# Designing an antibody against a sigma-70 region 4 domain

The target is an RNA polymerase sigma-70 region 4 domain-containing protein. The site is largely helical and mixes charged side chains with hydrophobic ones. The binder is an antibody Fv, numbered sequentially along each chain. Nothing here is measured: all structures and outcomes are computed.

Target: MKNTYQLELNKIENKLVVGSAKLLSKVAEAVNDLQNKKPSTKEKQNLLEEIKVGLKAYQELEVLKLHFKGVPNKTIAIDFGLSEARISQLLKKTKAEWLK

Starting design: VH: QVQLQESGGGLVNLGGSMTLSCVASGFTFSKYAMSWVRQTPEKTLELVAAISDDGSDTYYPDTLKGRVTISRDNAKKTLYLQMSSLNFEDTALYYCARARLFSYLVAYWGQGTTVTVSS VL: DIELTQSPPSLPVSLGDQVSISCRSSQSLQDRYGFRYLHWYLQKPGQSPKLVIYKTVLRDSGVPDRFSGSGSGTDFTLKISRVAAEDLGLYFCSQTLDLLQTFGSGTKLEIK

In silico complex, binder last:
Amino acid sequence: MKNTYQLELNKIENKLVVGSAKLLSKVAEAVNDLQNKKPSTKEKQNLLEEIKVGLKAYQELEVLKLHFKGVPNKTIAIDFGLSEARISQLLKKTKAEWLK
Amino acid sequence: QVQLQESGGGLVNLGGSMTLSCVASGFTFSKYAMSWVRQTPEKTLELVAAISDDGSDTYYPDTLKGRVTISRDNAKKTLYLQMSSLNFEDTALYYCARARLFSYLVAYWGQGTTVTVSS
Amino acid sequence: DIELTQSPPSLPVSLGDQVSISCRSSQSLQDRYGFRYLHWYLQKPGQSPKLVIYKTVLRDSGVPDRFSGSGSGTDFTLKISRVAAEDLGLYFCSQTLDLLQTFGSGTKLEIK
């Protein structure tokens, strides 16, 4: 029970770390394109939307990572400048998306 | 100017082995994921292998796993491909390829080195 | 593996024509966030492939604005509004939804 529970937590943490890294890479690519590729106005709008979506998804994964590390919702809320209710909503959404 | 110079191709025997090399210049080699992509005589493009910027992760198509190894030496700015158990379907033009920064999407291609498998 | 089927396999044109090349994927190339992982390459005769369009709509550096990409889900299109001589060659679509990049069957753009 204890070893199985800890092994499952390690798998979840690894999945979230990998997911967060992939989102940051997508954001970094879009930022690099804005800075260095001289995009058209339409291309700029596409890149800005990618950045917005990627950063939002990254924040949601960071909240979920802290949750699985055992950080209380009140502490997460303070660290992110959000309400506990908002943290609870984010956790419910993000668990449904990332956990089975 | 980005340059990728492949070498090590040629005629190889059925069932044999080969090692290809690619020397890179004109960019910071250690920041980019790299790939080997081959083009068959029928002009079909196939990923052979990919490797992360620091070499810690490697990726292979299932059909090639077990007989292909990609590696890199960031100090020498050199990418390598080792293949064994060569068959006629491995006859192709082998490209060294650099991905886009922060990505595995192939963006820059060398000139290629030809491998011909014969009996 | 994700299969990519291009049509037509050969496209004879006159210079100045507007043309479209299609790419169809065996599964959606759009992830849960709406990112689209379909790209286009041009291989001119005797040359290595060059990236033209990435992430469906973004032109690579130095690609003229007569090139545009569109599509979502499984169906994607490359358009060239006024074909120039330097646009002739073999076009490949490609996907990076997973880490195993795969390539389409190819479309040869050639003078009629």

Each candidate is compared with the baseline, the best design so far. Binder residues are labelled heavy or light.

## Light Tyr54Lys + light Ser61Glu

Where does this candidate rank in predicted binding? Far below the baseline. Light Tyr54, in the framework, packs against and hydrogen-bonds to target Asp33, while light Ser61 in CDR-L2 hydrogen-bonds to target Lys37. The new charges look complementary, yet no reliable pose emerges, and neither replacement can be blamed individually.

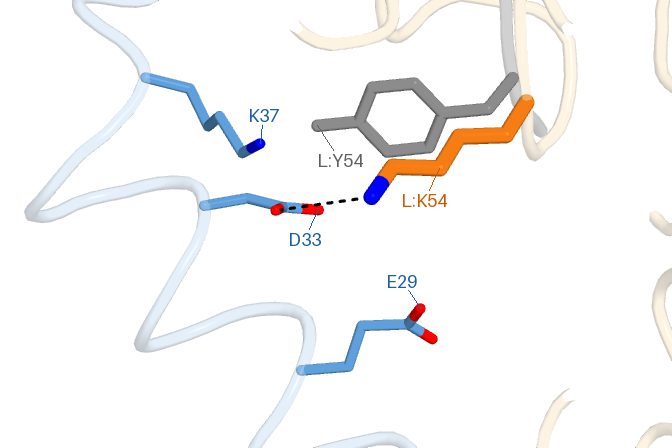
Light Tyr54Lys near target Glu29, Asp33 and Lys37, with the old side chain gray, the new one orange and target residues blue. Here and below, any dashes link polar atoms that lie close in one sampled model; some don't hold up in repeat predictions, and the text doesn't count them.

## Heavy Phe102Gly + light Thr56Ile

Is this pair harmful or helpful? Very harmful in the prediction, which leaves the placement uncertain. Heavy Phe102 in CDR-H3 rests on target Ala28, Glu29 and Asn32, whereas light Thr56 in CDR-L2 has no consistent contact. Losing the ring is the likelier cause.

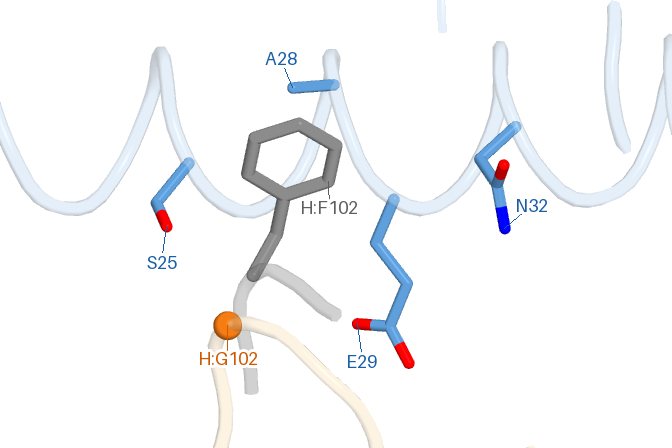
Heavy Phe102Gly near target Ala28, Glu29 and Asn32.

## Light Tyr54Phe

Does this undermine the baseline's predicted binding? Yes, severely, and the pose becomes unreliable. Phenylalanine keeps the ring but lacks the hydroxyl, suggesting that the hydrogen bond to target Asp33 is important.

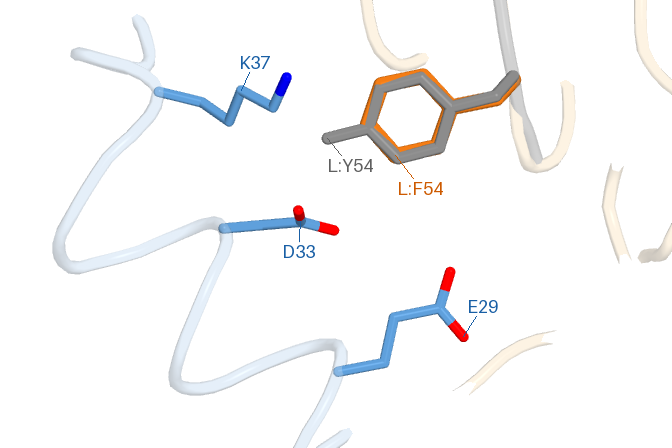
Light Tyr54Phe near target Glu29, Asp33 and Lys37.

## Heavy Ser103Leu + light Arg32Lys

Good or bad for predicted binding? Very bad, with no dependable pose. Heavy Ser103 in CDR-H3 only grazes target Glu29. Light Arg32 in CDR-L1 hydrogen-bonds to the backbone of target Glu97 and lies against Trp98. Leucine may crowd the interface, or lysine may miss arginine's flat packing surface.

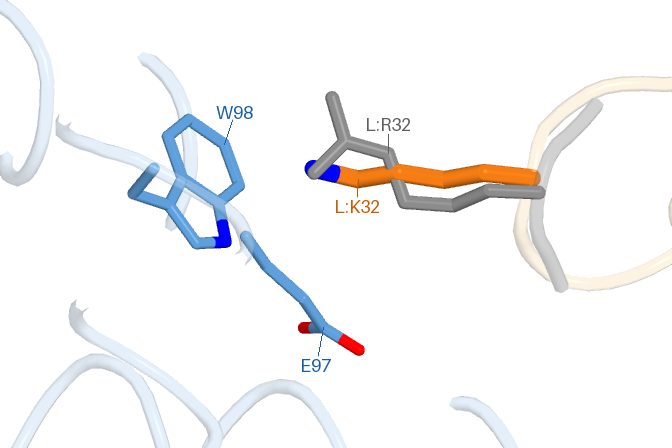
Light Arg32Lys near target Glu97 and Trp98.

## Heavy Asp57Glu

How should this candidate be ranked? About level with the baseline in predicted binding. Neither acid makes steady target contact from this CDR-H2 position, so the extra length probably matters little. The baseline stays.

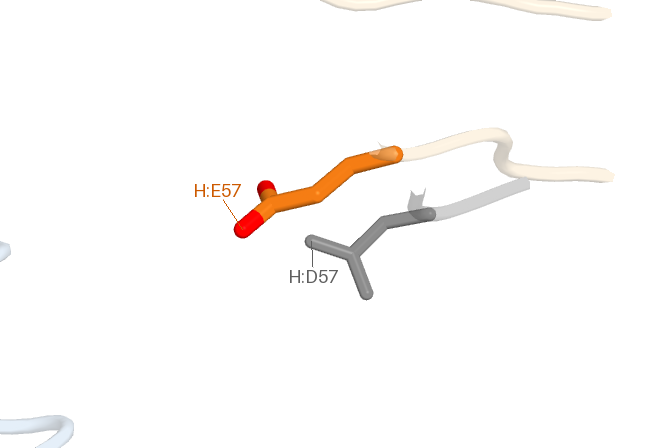
Heavy Asp57Glu, with no target residue close enough to draw.

## Heavy Leu101Tyr + light Arg59His

Do these replacements harm or help the modelled complex? They harm it. In CDR-H3, heavy Leu101 brushes target Glu29 and Asn32, and tyrosine packs against Asn32. In CDR-L2, light His59 keeps the backbone hydrogen bond to target Glu43 but trades arginine's salt bridge for another hydrogen bond. That trade may outweigh the added packing.

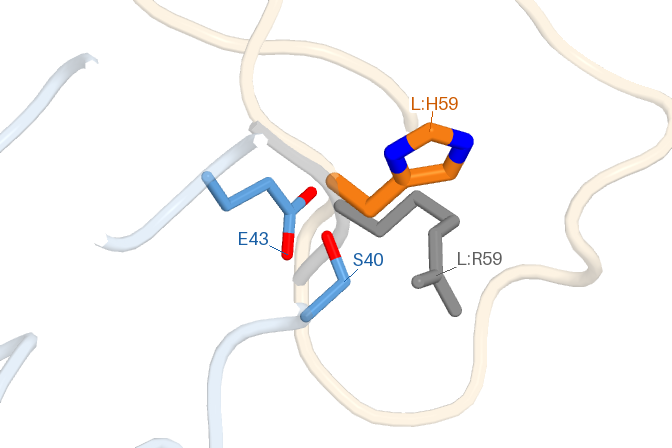
Light Arg59His near target Ser40 and Glu43.

## Light Arg32Val + light Val57Leu

Does this pair undermine what the baseline does well? Yes, predicted binding falls sharply and no convincing pose remains. Valine probably cannot cover target Glu97 and Trp98 as light Arg32 does. Light Val57 in CDR-L2 sits against target Asn46, where leucine may fit poorly. Either could be responsible.

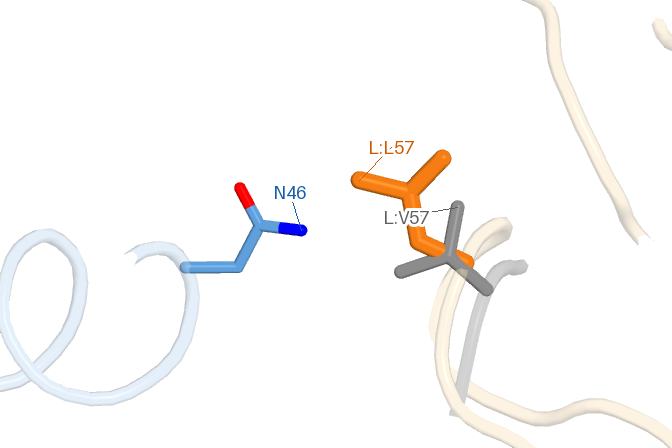
Light Val57Leu near target Asn46.

## Heavy Arg100Lys

Is this good or bad for binding? Bad, by prediction, and the pose is uncertain. Heavy Arg100 in CDR-H3 forms salt bridges with target Glu29 and Asp33, despite the like charge of target Lys37 nearby. Lysine keeps the charge, but arginine's broad guanidinium group probably spans the acids better.

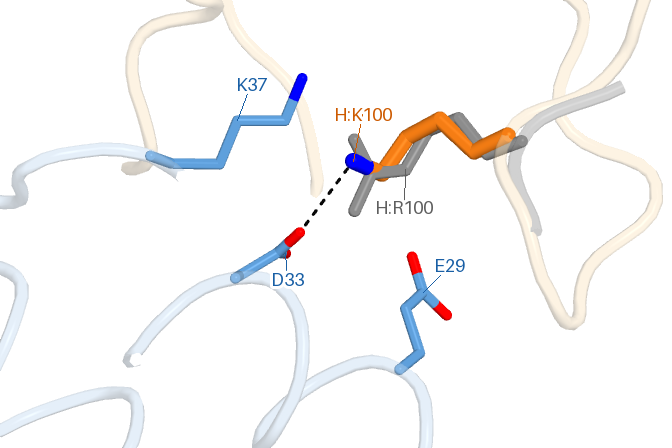
Heavy Arg100Lys near target Glu29, Asp33 and Lys37.

## Light Phe35Arg

Where does this fall in predicted binding? Far below the baseline, without a trustworthy pose. Light Phe35 in CDR-L1 packs against target Lys26 and Glu50. Arginine could pair with the glutamate, but it may be repelled by the lysine, and it gives up the ring's rigid surface.

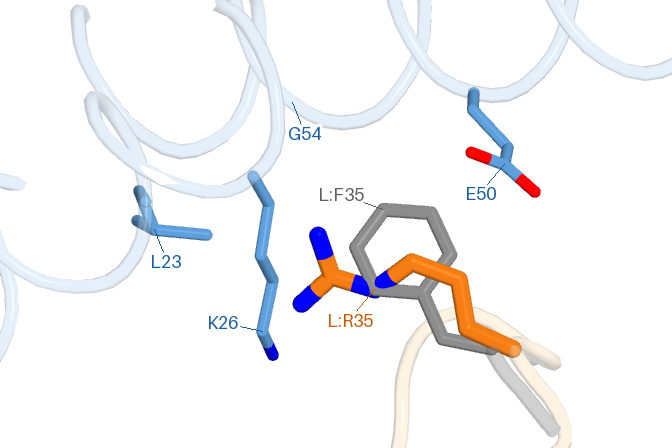
Light Phe35Arg, laid onto the baseline's pose, near target Lys26 and Glu50.

## Light Asp60Tyr

Is this replacement harmful or helpful? It is predicted to be very harmful, and the placement becomes doubtful. Light Asp60 in CDR-L2 forms a salt bridge with target Lys37, which neutral, bulky tyrosine presumably cannot make up for.

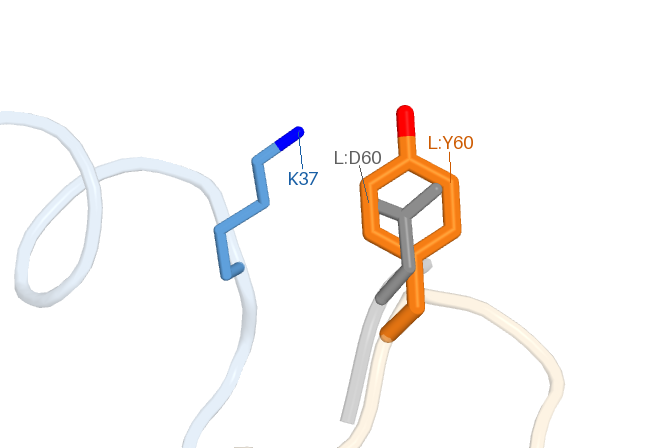
Light Asp60Tyr near target Lys37.

## Heavy Arg100Glu + light Phe35Ala

Does this candidate undermine the baseline? Yes, greatly, and the modelling finds no reliable pose. Heavy Glu100 would face the like charges of target Glu29 and Asp33, while light Ala35 removes the ring lying against target Lys26 and Glu50. Both plausibly contribute.

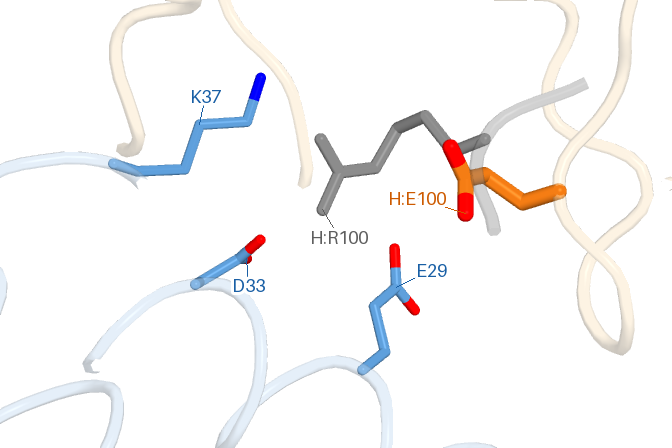
Heavy Arg100Glu, laid onto the baseline's pose, near target Glu29, Asp33 and Lys37.

## Light Leu58Tyr

Good or bad for predicted binding? Good, and this becomes the baseline. Light Leu58 in CDR-L2 packs against target Glu43 and Leu47. Tyrosine extends that packing to Asn46 and Glu50 and hydrogen-bonds to Glu50. Broader coverage of the helix apparently outweighs the loss of light Arg59's salt bridge with target Glu43.

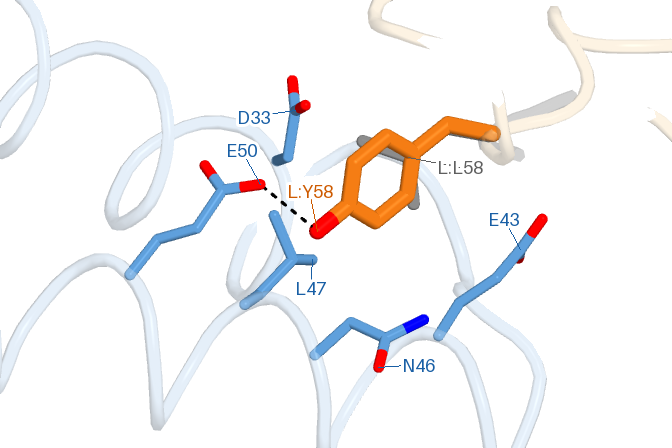
Light Leu58Tyr near target Glu43, Asn46, Leu47 and Glu50.

## Heavy Phe102Gln + light Tyr58Arg

How does this pair rank in predicted binding? Far below the baseline, with no settled pose. Heavy Phe102 loses its ring against target Ala28, Glu29 and Asn32, and light Tyr58 loses its ring against the target helix bearing Leu47. Flexible polar side chains probably pack less well, though their separate effects are unknown.

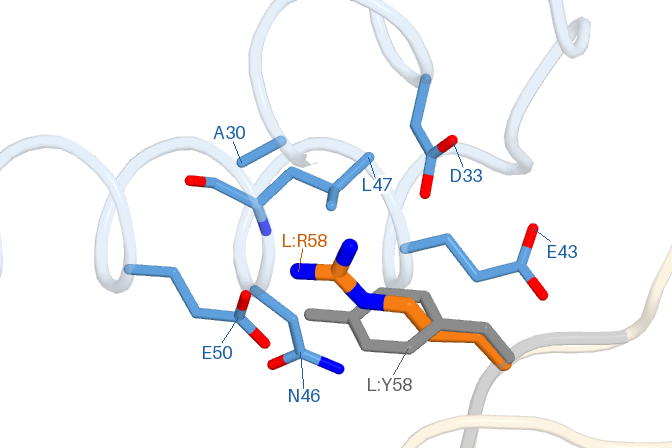
Light Tyr58Arg, laid onto the baseline's pose, near target Glu43, Asn46, Leu47 and Glu50.

## Heavy Phe102Tyr + light Arg32Tyr

Are these harmful or helpful to the modelled complex? Helpful, and both are carried forward. Heavy Tyr102 preserves the packing against target Ala28, Glu29 and Asn32. Light Tyr32 gives up arginine's backbone hydrogen bond to target Glu97 and its Trp98 contact, packing against Lys93 and Glu97 instead. Flat surfaces seem to suit both positions, but neither replacement can take sole credit.

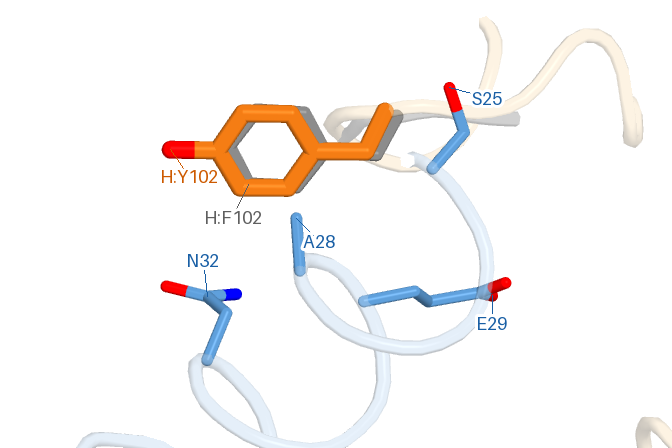
Heavy Phe102Tyr near target Ser25, Ala28, Glu29 and Asn32.

## Light Arg59Phe

Does this undermine the baseline's predicted binding? Yes, severely. The backbone hydrogen bond to target Glu43 survives, and the salt bridge is already absent from the baseline, so the contacts do not explain the drop. Positive charge may still help near this acid.

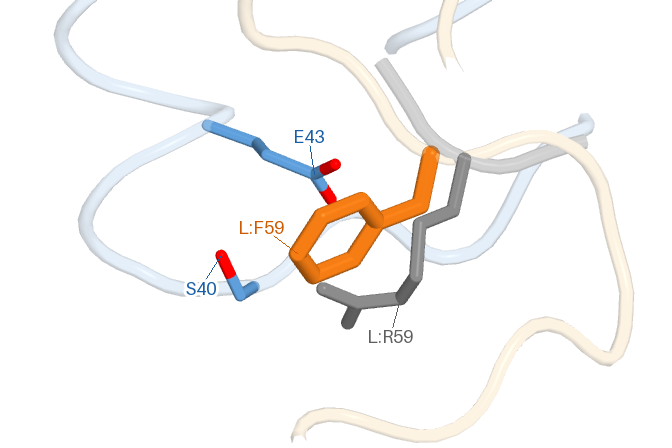
Light Arg59Phe near target Ser40 and Glu43.

## Heavy Leu101Ile + light Tyr58His

Is this pair good or bad for predicted binding? Very bad. Heavy Ile101 packs against target Asn32, which leucine only skims, and light Ser61 regains its hydrogen bond to target Lys37. Light His58 retains the hydrogen bond to target Glu50 but loses packing against Glu43. The smaller ring may be at fault, though the contacts change little for so large a drop.

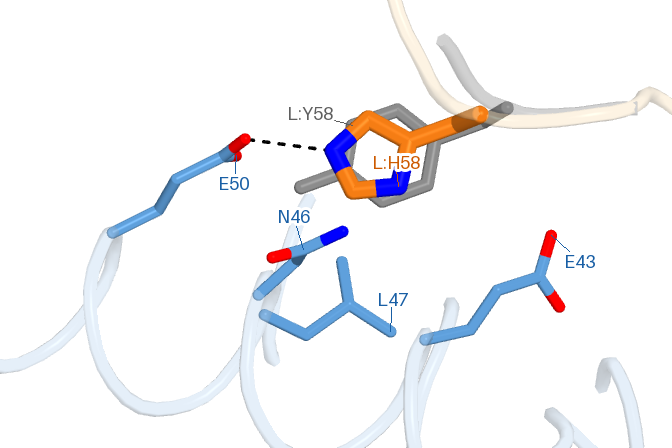
Light Tyr58His near target Glu43, Asn46, Leu47 and Glu50.

## Heavy Leu101Ile + light Gln30Val

Where does this candidate rank in predicted binding? Above the baseline, so both replacements are kept. Heavy Ile101 again packs against target Asn32, while heavy Tyr102 loses that contact. Light Tyr58 gains a hydrogen bond to the backbone of target Leu47. Light position 30, in CDR-L1, makes no steady contact before or after, so any effect is probably indirect. Credit remains shared, but the result points to histidine as the previous candidate's problem.

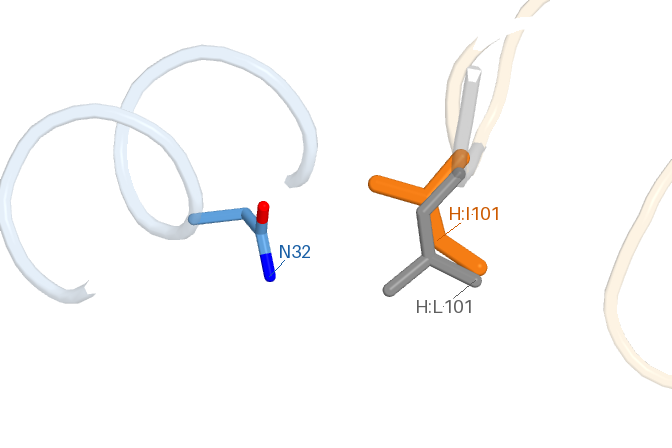
Heavy Leu101Ile near target Asn32.

## The resulting design

The best design combines heavy Leu101Ile + Phe102Tyr with light Gln30Val + Arg32Tyr + Leu58Tyr. Its predicted binding is far better than the starting design's, and its interface is modelled with confidence.

Final design: VH: QVQLQESGGGLVNLGGSMTLSCVASGFTFSKYAMSWVRQTPEKTLELVAAISDDGSDTYYPDTLKGRVTISRDNAKKTLYLQMSSLNFEDTALYYCARARIYSYLVAYWGQGTTVTVSS VL: DIELTQSPPSLPVSLGDQVSISCRSSQSLVDYYGFRYLHWYLQKPGQSPKLVIYKTVYRDSGVPDRFSGSGSGTDFTLKISRVAAEDLGLYFCSQTLDLLQTFGSGTKLEIK

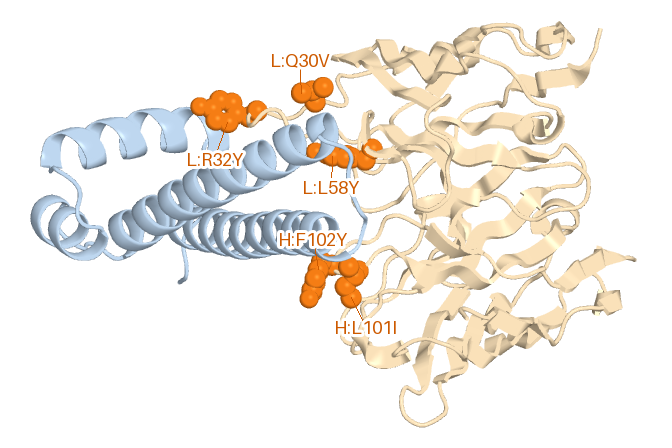
The final complex, with the target pale blue, the binder pale orange and the side chains that differ from the start as orange spheres.

## What this target wants from a binder

The predictions favor aromatic rings against the target's helices: light Tyr58 along target Glu43 to Glu50, light Phe35 against target Lys26 and Glu50, and a ring at heavy 102 over target Ala28 and Glu29. Heavy Ile101 and light Tyr32 fit too, though each succeeds only as part of a pair.

They also favor specific polar partners: heavy Arg100 for target Glu29 and Asp33, light Tyr54 with its hydroxyl for Asp33, light Asp60 for Lys37, and light Arg59 beside Glu43. Light Tyr33, Tyr37 and Lys55 also contact the target, but no candidate tests them.

The predictions argue against swapping the interface rings for small or flexible side chains, removing those charges, or assuming that a similar residue will do. Both lysine at heavy 100 and phenylalanine at light 54 weaken predicted binding.